Biochemist: A tryptophan on a beta strand is the bulkiest residue at this site on the bacterial divalent-cation tolerance protein CutA. The binder is a nanobody, numbered sequentially along its chain.

Target: MTNGGPALVVLVTVPSDAQAVELGQRLVDERLAACVNVVPGITSIFMWEGRREEAAETLLLIKTRREGYPALQQRILELHPYSVPEILALAVVEGSPAYLQWVRDSVPVEGR

Starting nanobody: QVQLQESGGGLVQPGGSLRLSCAASGFTLGTYDMSWVRQAPGEGREWVSSINAKGGRTYYADSVKGRFTIARDNVKNTLYLLMDSLKSDDTAVYYCARQGGHHYLSGDSWGQGTQVTVSS

Co-folded model of the target and the binder:
Amino acid sequence: MTNGGPALVVLVTVPSDAQAVELGQRLVDERLAACVNVVPGITSIFMWEGRREEAAETLLLIKTRREGYPALQQRILELHPYSVPEILALAVVEGSPAYLQWVRDSVPVEGR
Amino acid sequence: QVQLQESGGGLVQPGGSLRLSCAASGFTLGTYDMSWVRQAPGEGREWVSSINAKGGRTYYADSVKGRFTIARDNVKNTLYLLMDSLKSDDTAVYYCARQGGHHYLSGDSWGQGTQVTVSS
Repeated sequence: MTNGGPALVVLVTVPSDAQAVELGQRLVDERLAACVNVVPGITSIFMWEGRREEAAETLLLIKTRREGYPALQQRILELHPYSVPEILALAVVEGSPAYLQWVRDSVPVEGR
Repeated sequence: QVQLQESGGGLVQPGGSLRLSCAASGFTLGTYDMSWVRQAPGEGREWVSSINAKGGRTYYADSVKGRFTIARDNVKNTLYLLMDSLKSDDTAVYYCARQGGHHYLSGDSWGQGTQVTVSS
């Protein structure tokens, strides 16, 4: 990547609002994320053992930099209540320059 | 054979307490992530609480945080849910589950459930 990689929005679902807030607070405090939006009230629809299941969950939108993603993912895996948590990273193709710079400044990454 | 058997449910007045037990056989409970999930009549299943194998970290739904406590006893191979300050909204069948999937409904083994009824 010519610019050190894009900012990322990482999608994570958790079973409750309290878990989402706690996870988001930890990720920001540990400087693995610049910002975490907590989106309550989502419905997850999926097939399990031949039946369609529907369950309430809470979504996190995690803003971070690409270079910090491996550490972010590892920490989420350590803190998440599911055995196989949903963690999906989306590249930010465009954003306001000041905001993107703030995201980079908020997530320090060690040099090689 | 992996088996989970819940017990300890019953009728209780609002503000009361119960302890649910989930006896596990055919596997070592402490090496798996475990959950409690409940289902009220006519409603979908609702996640209540989890305890993971690594580090023993515990997790709670918003509706029960501060009132319920998940615990395990590895000697007895038993999972517990200590329920305090019970409310009518806690009335449900409570299931314990061994987790292994991508969602709290993706348990690979489930108990038969135990009924909890909170009524004045």

How are mutations judged?

Structural biologist: Each step is compared with the reference, the best design so far. Structures and effects on binding alike are computational predictions, not measurements.

Biochemist: What does H102L + S106F do in CDR3?

Structural biologist: It is computed to be unfavorable. In the reference, His102 rests against target Val84 and Ser106 against target Trp48. The mutant cannot be placed reliably, so its contacts offer no explanation.

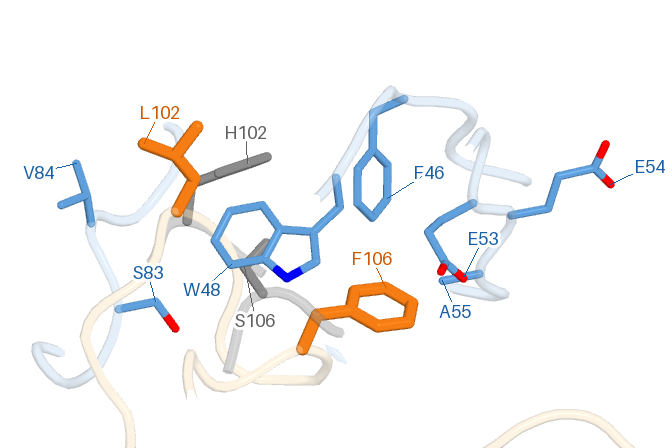
H102L + S106F, with old side chains gray, new ones orange, and target residues, including Trp48 and Val84, blue. In every panel, a dashed line is a polar contact in that particular model; the text counts only contacts that most of the models share.

Biochemist: And Y59L + G100A?

Structural biologist: A predicted loss. In CDR2, Tyr59 lies against target Gln19, Leu79, His80 and Pro81 and hydrogen-bonds to the Leu79 backbone, while binder Gly100 hardly makes contact. A leucine side chain cannot form that bond, which may matter, but the mutant's placement is uncertain.

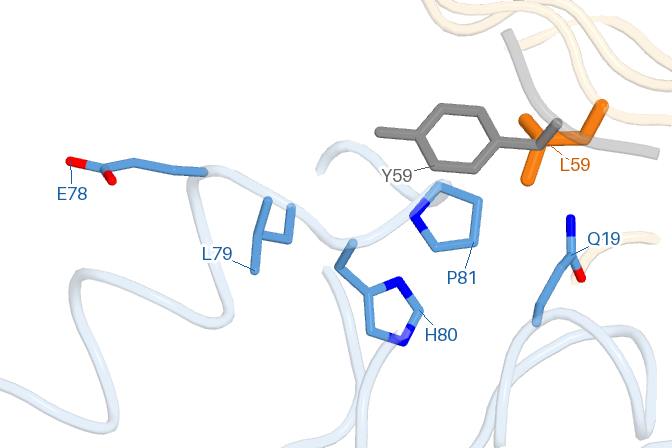
Y59L beside target Gln19, Leu79, His80 and Pro81.

Biochemist: How about Y104A + L105A in CDR3?

Structural biologist: The predicted effect is neutral, so the reference stays. Tyr104 packs against target Pro15 and Tyr82; Ala104 instead makes backbone hydrogen bonds to target Glu57 and Tyr82. Residue 105 largely releases target Ala55. The nanobody shifts, its Tyr32 reaching target Glu49 as its Arg45 loses a salt bridge to target Glu53, so the changes may cancel.

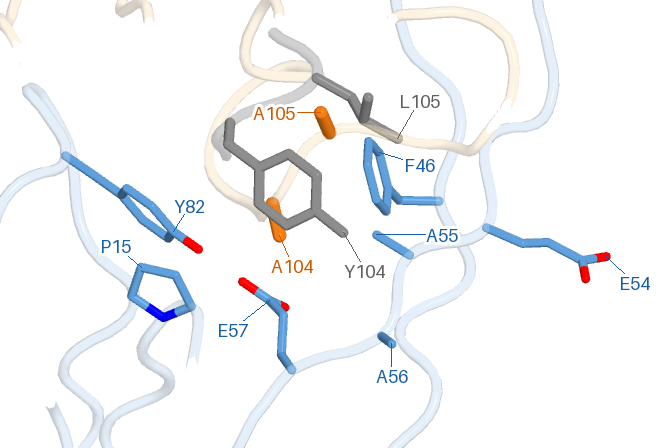
Y104A + L105A near target Pro15, Ala55, Glu57 and Tyr82.

Biochemist: What about H102F?

Structural biologist: It is inferior by the score. A nonpolar ring replaces the polar one beside target Val84, but no dependable structure emerges to show why that costs.

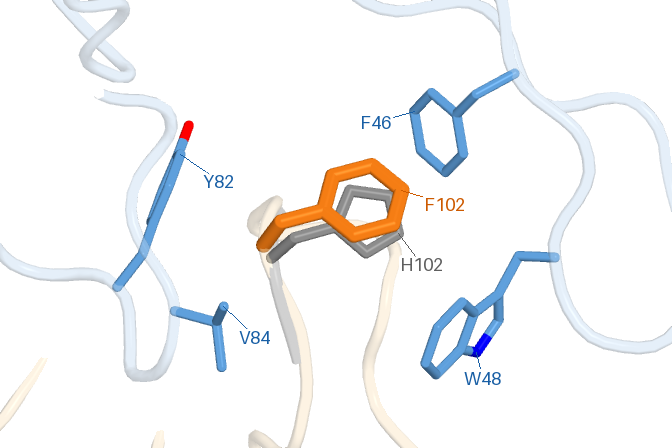
H102F among target Phe46, Trp48, Tyr82 and Val84.

Biochemist: And N52F + G101K?

Structural biologist: The predicted effect is negative. Asn52 in CDR2 grazes target Glu78, and Gly101 in CDR3 bonds backbone to backbone with target Val84. Either larger side chain might crowd the interface, though the new arrangement is unresolved.

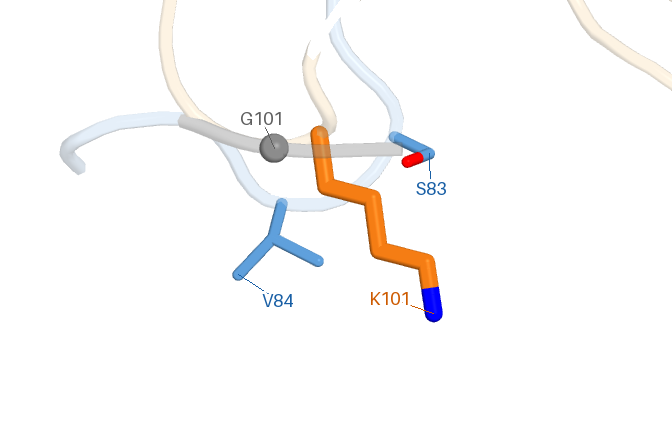
G101K beside target Ser83 and Val84.

Biochemist: How does R57L + Y104L fare?

Structural biologist: It is predicted to destabilize the complex. It removes a CDR2 positive charge near target Arg26 and Arg75, which should ease repulsion, but also the ring against target Pro15 and Tyr82. Without a trustworthy model, the cause stays open.

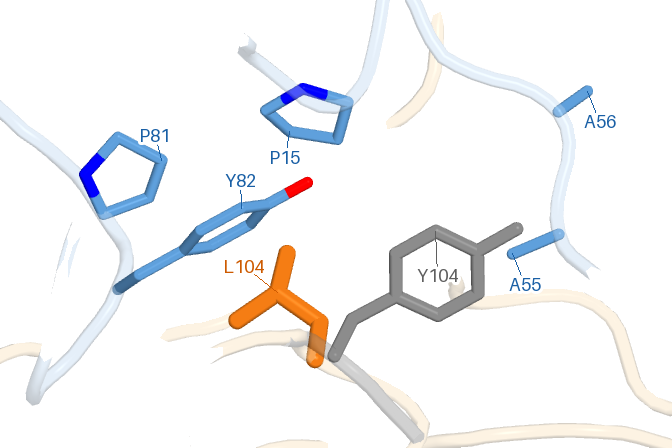
Y104L near target Pro15, Ala56 and Tyr82.

Biochemist: And Q99T + Y104G?

Structural biologist: This pair is computed to be unfavorable. Gln99 in CDR3 only brushes target Ser83. Glycine at 104 removes the ring and may loosen the loop more than alanine does, but no reliable complex supports that inference.

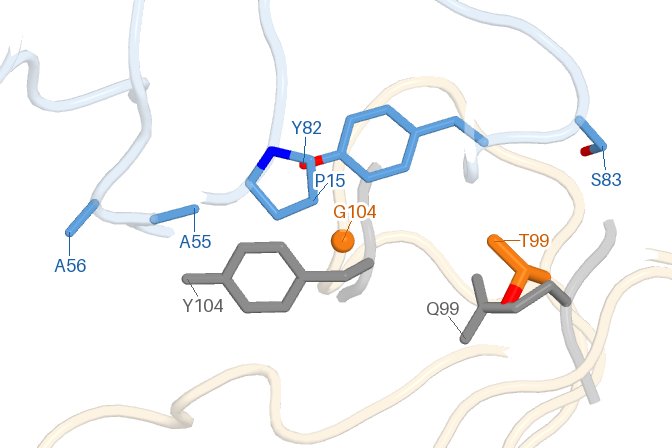
Q99T + Y104G near target Pro15, Tyr82 and Ser83.

Biochemist: What happens with H102F + G107A?

Structural biologist: A predicted gain, and the pair enters the reference. Where histidine met only target Val84, Phe102 also reaches target Phe46 and Trp48, a hydrophobic patch suited to its ring. Residue 107, previously in faint contact, now hydrogen-bonds through its backbone to Trp48. Since H102F alone is a predicted loss, Ala107 makes the difference here, perhaps by steadying CDR3.

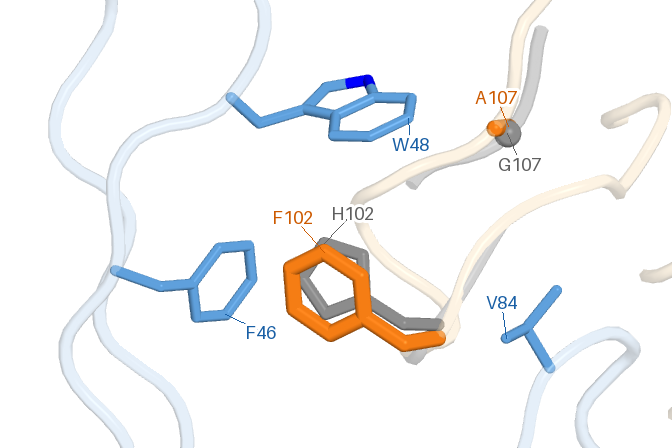
H102F + G107A with target Phe46, Trp48 and Val84.

Biochemist: And N52K?

Structural biologist: It is superior by the score and is carried forward. Asn52 scarcely reached target Glu78, whereas Lys52 hydrogen-bonds to the backbone of target His80 and Tyr82 and lies along Pro81. Its length probably brings the amino group within reach of that loop's carbonyls.

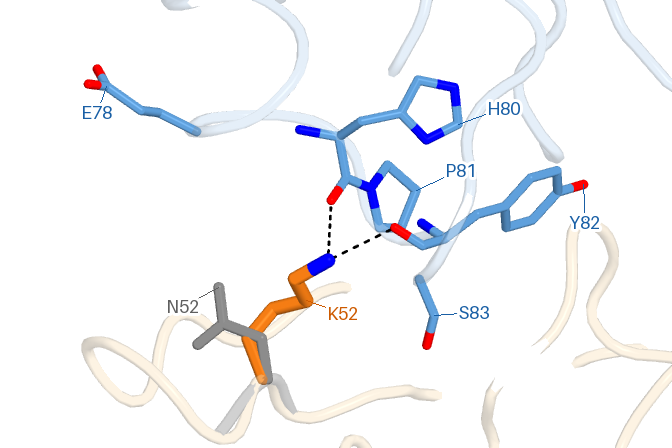
N52K beside target Glu78, His80, Pro81 and Tyr82.

Biochemist: What of G101S + S106A?

Structural biologist: The predicted effect is positive, making this the reference. Ser101 keeps the backbone bond to target Val84, adds one to Ser83 and packs against Trp48. Ala106 touches that tryptophan as serine did, and its methyl may suit the ring better. Neither mutation can be credited alone.

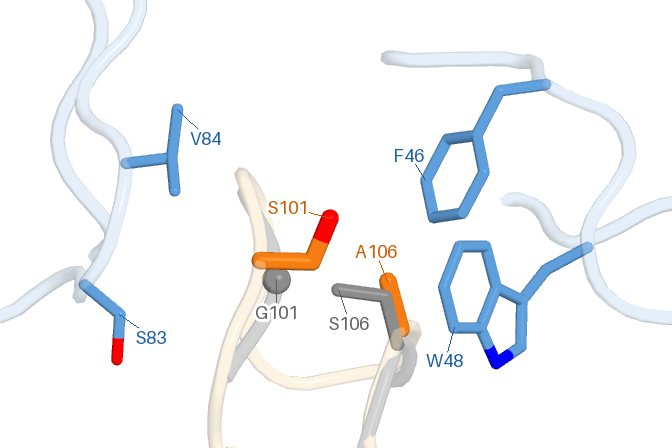
G101S + S106A with target Trp48, Ser83 and Val84.

Biochemist: And F102H + A106G?

Structural biologist: That is a predicted loss. His102 keeps target Phe46 but loses Trp48, which Gly106 hardly reaches, and binder Ser101 loses its bond to target Ser83. Poorer coverage of the tryptophan is a plausible cause.

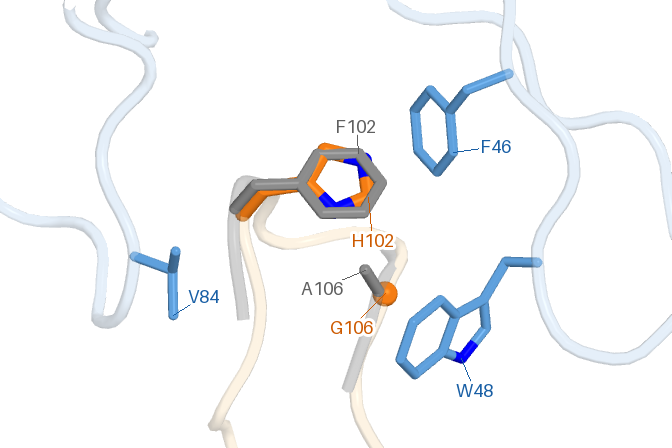
F102H + A106G near target Phe46 and Trp48.

Biochemist: How does K52S + Y59W compare?

Structural biologist: It is inferior by the score. Ser52 makes none of lysine's contacts. Trp59 keeps tyrosine's packing partners but loses the backbone bond to target His80 present in the reference. New contacts from binder Arg57 to target Glu78 apparently do not compensate.

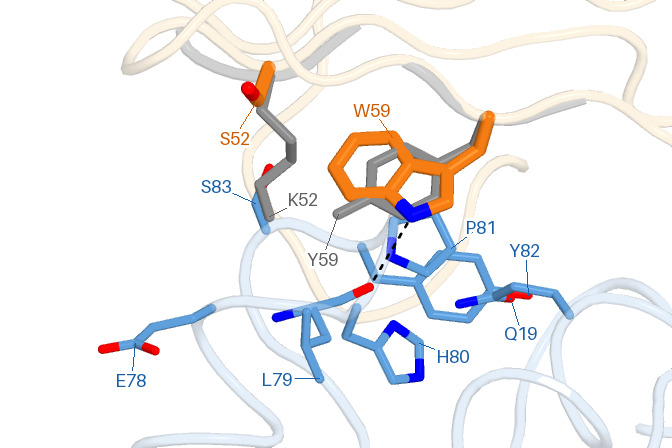
K52S + Y59W beside target Gln19 and Glu78 through Ser83.

Biochemist: What does G100L do?

Structural biologist: It is predicted to destabilize the complex. Unlike glycine, Leu100 packs against target Tyr82 and bonds through its backbone to Ser83. However, binder Tyr59 and Asp62 lose hydrogen bonds to target His80 and Ser16, respectively. The added bulk may disturb the fit elsewhere.

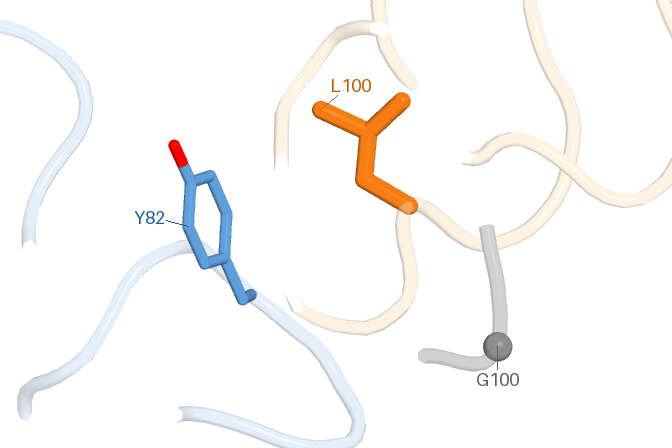
G100L beside target Tyr82, with the old binder overlaid on the new pose.

Biochemist: And Q99M + F102H?

Structural biologist: The predicted effect is negative. Met99 skims target Ser83 just as glutamine does, and His102 retains target Phe46 and Trp48, so the contacts do not explain this result.

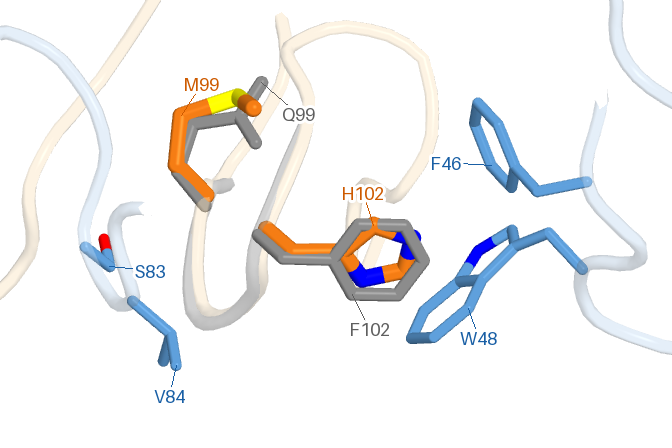
Q99M + F102H near target Phe46, Trp48 and Ser83.

Biochemist: What about R57E + Y104W?

Structural biologist: Together they are computed to be unfavorable. Glu57 removes the like-charge pairing with target Arg26 but hardly engages it. Trp104 keeps target Tyr82 and loses Pro15, while binder Tyr59 loses its bond to target His80. Those losses may outweigh any electrostatic relief.

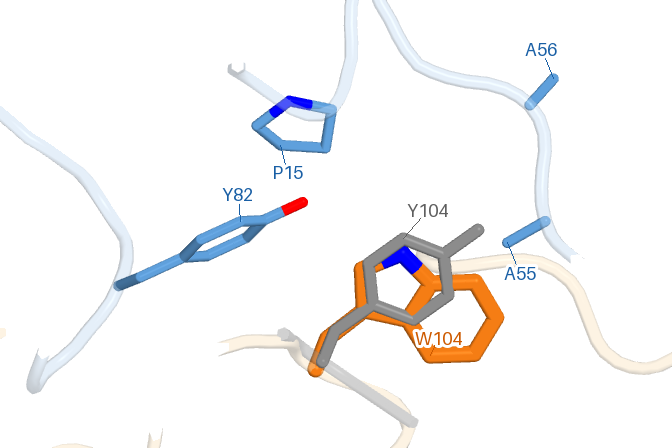
Y104W near target Pro15, Ala56 and Tyr82.

Biochemist: And S50T + L105W?

Structural biologist: A large predicted loss. Ser50 in CDR2 has no consistent target contact, while Leu105 lies against target Glu53. Tryptophan may be too bulky there, or threonine may disturb the nanobody itself; the model is too uncertain to tell.

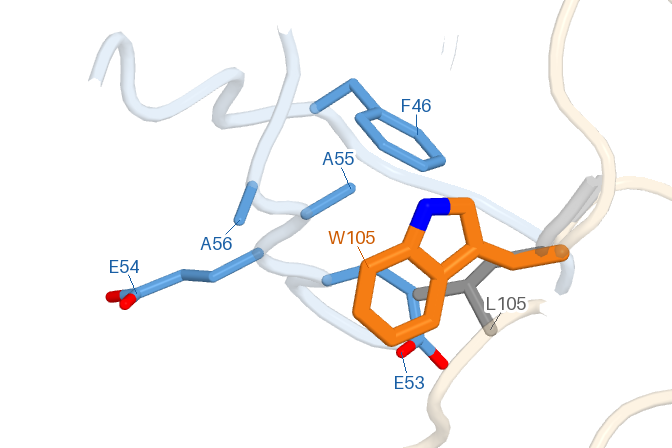
L105W beside target Phe46 and Glu53 through Ala56.

Biochemist: Which design is best overall?

Structural biologist: The one carrying N52K + G101S + H102F + S106A + G107A. It is far superior to the start by the score, with a confidently predicted interface.

Its sequence: QVQLQESGGGLVQPGGSLRLSCAASGFTLGTYDMSWVRQAPGEGREWVSSIKAKGGRTYYADSVKGRFTIARDNVKNTLYLLMDSLKSDDTAVYYCARQGSFHYLAADSWGQGTQVTVSS

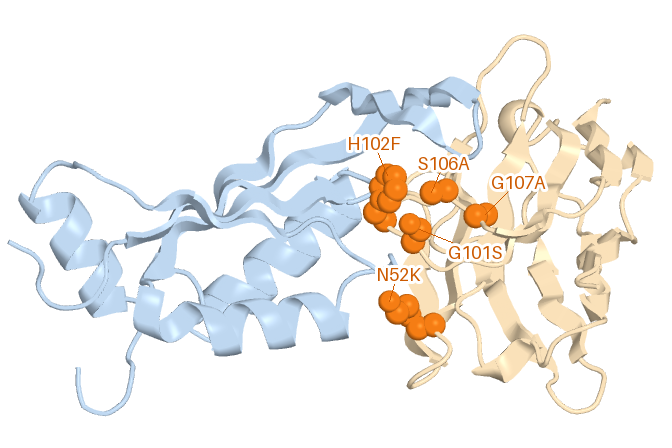
The whole final complex, with the target pale blue, the binder pale orange and side chains that differ from the start as orange spheres.

Biochemist: So what does this target want from a binder?

Structural biologist: The predictions favor covering target Phe46 and Trp48 with CDR3: phenylalanine at 102, provided alanine accompanies it at 107, and small side chains such as Ser101 and Ala106. They also favor hydrogen bonds to the target backbone from Leu79 to Val84, supplied by the long Lys52, the Tyr59 hydroxyl and the main chain of Ser101. Around these, binder His103 and Tyr104 provide ring packing, Asp33 bonds to target Ser83, and framework Arg45 and Lys65 pair with target Glu53 and Glu22, though no step isolates their worth.

The predictions argue against leucine at 100 and against Phe102 with glycine still at 107. More tentatively, because the mutations come in pairs, they disfavor shortening Lys52, replacing Tyr59, uncovering target Trp48, or putting tryptophan at binder position 104 or 105.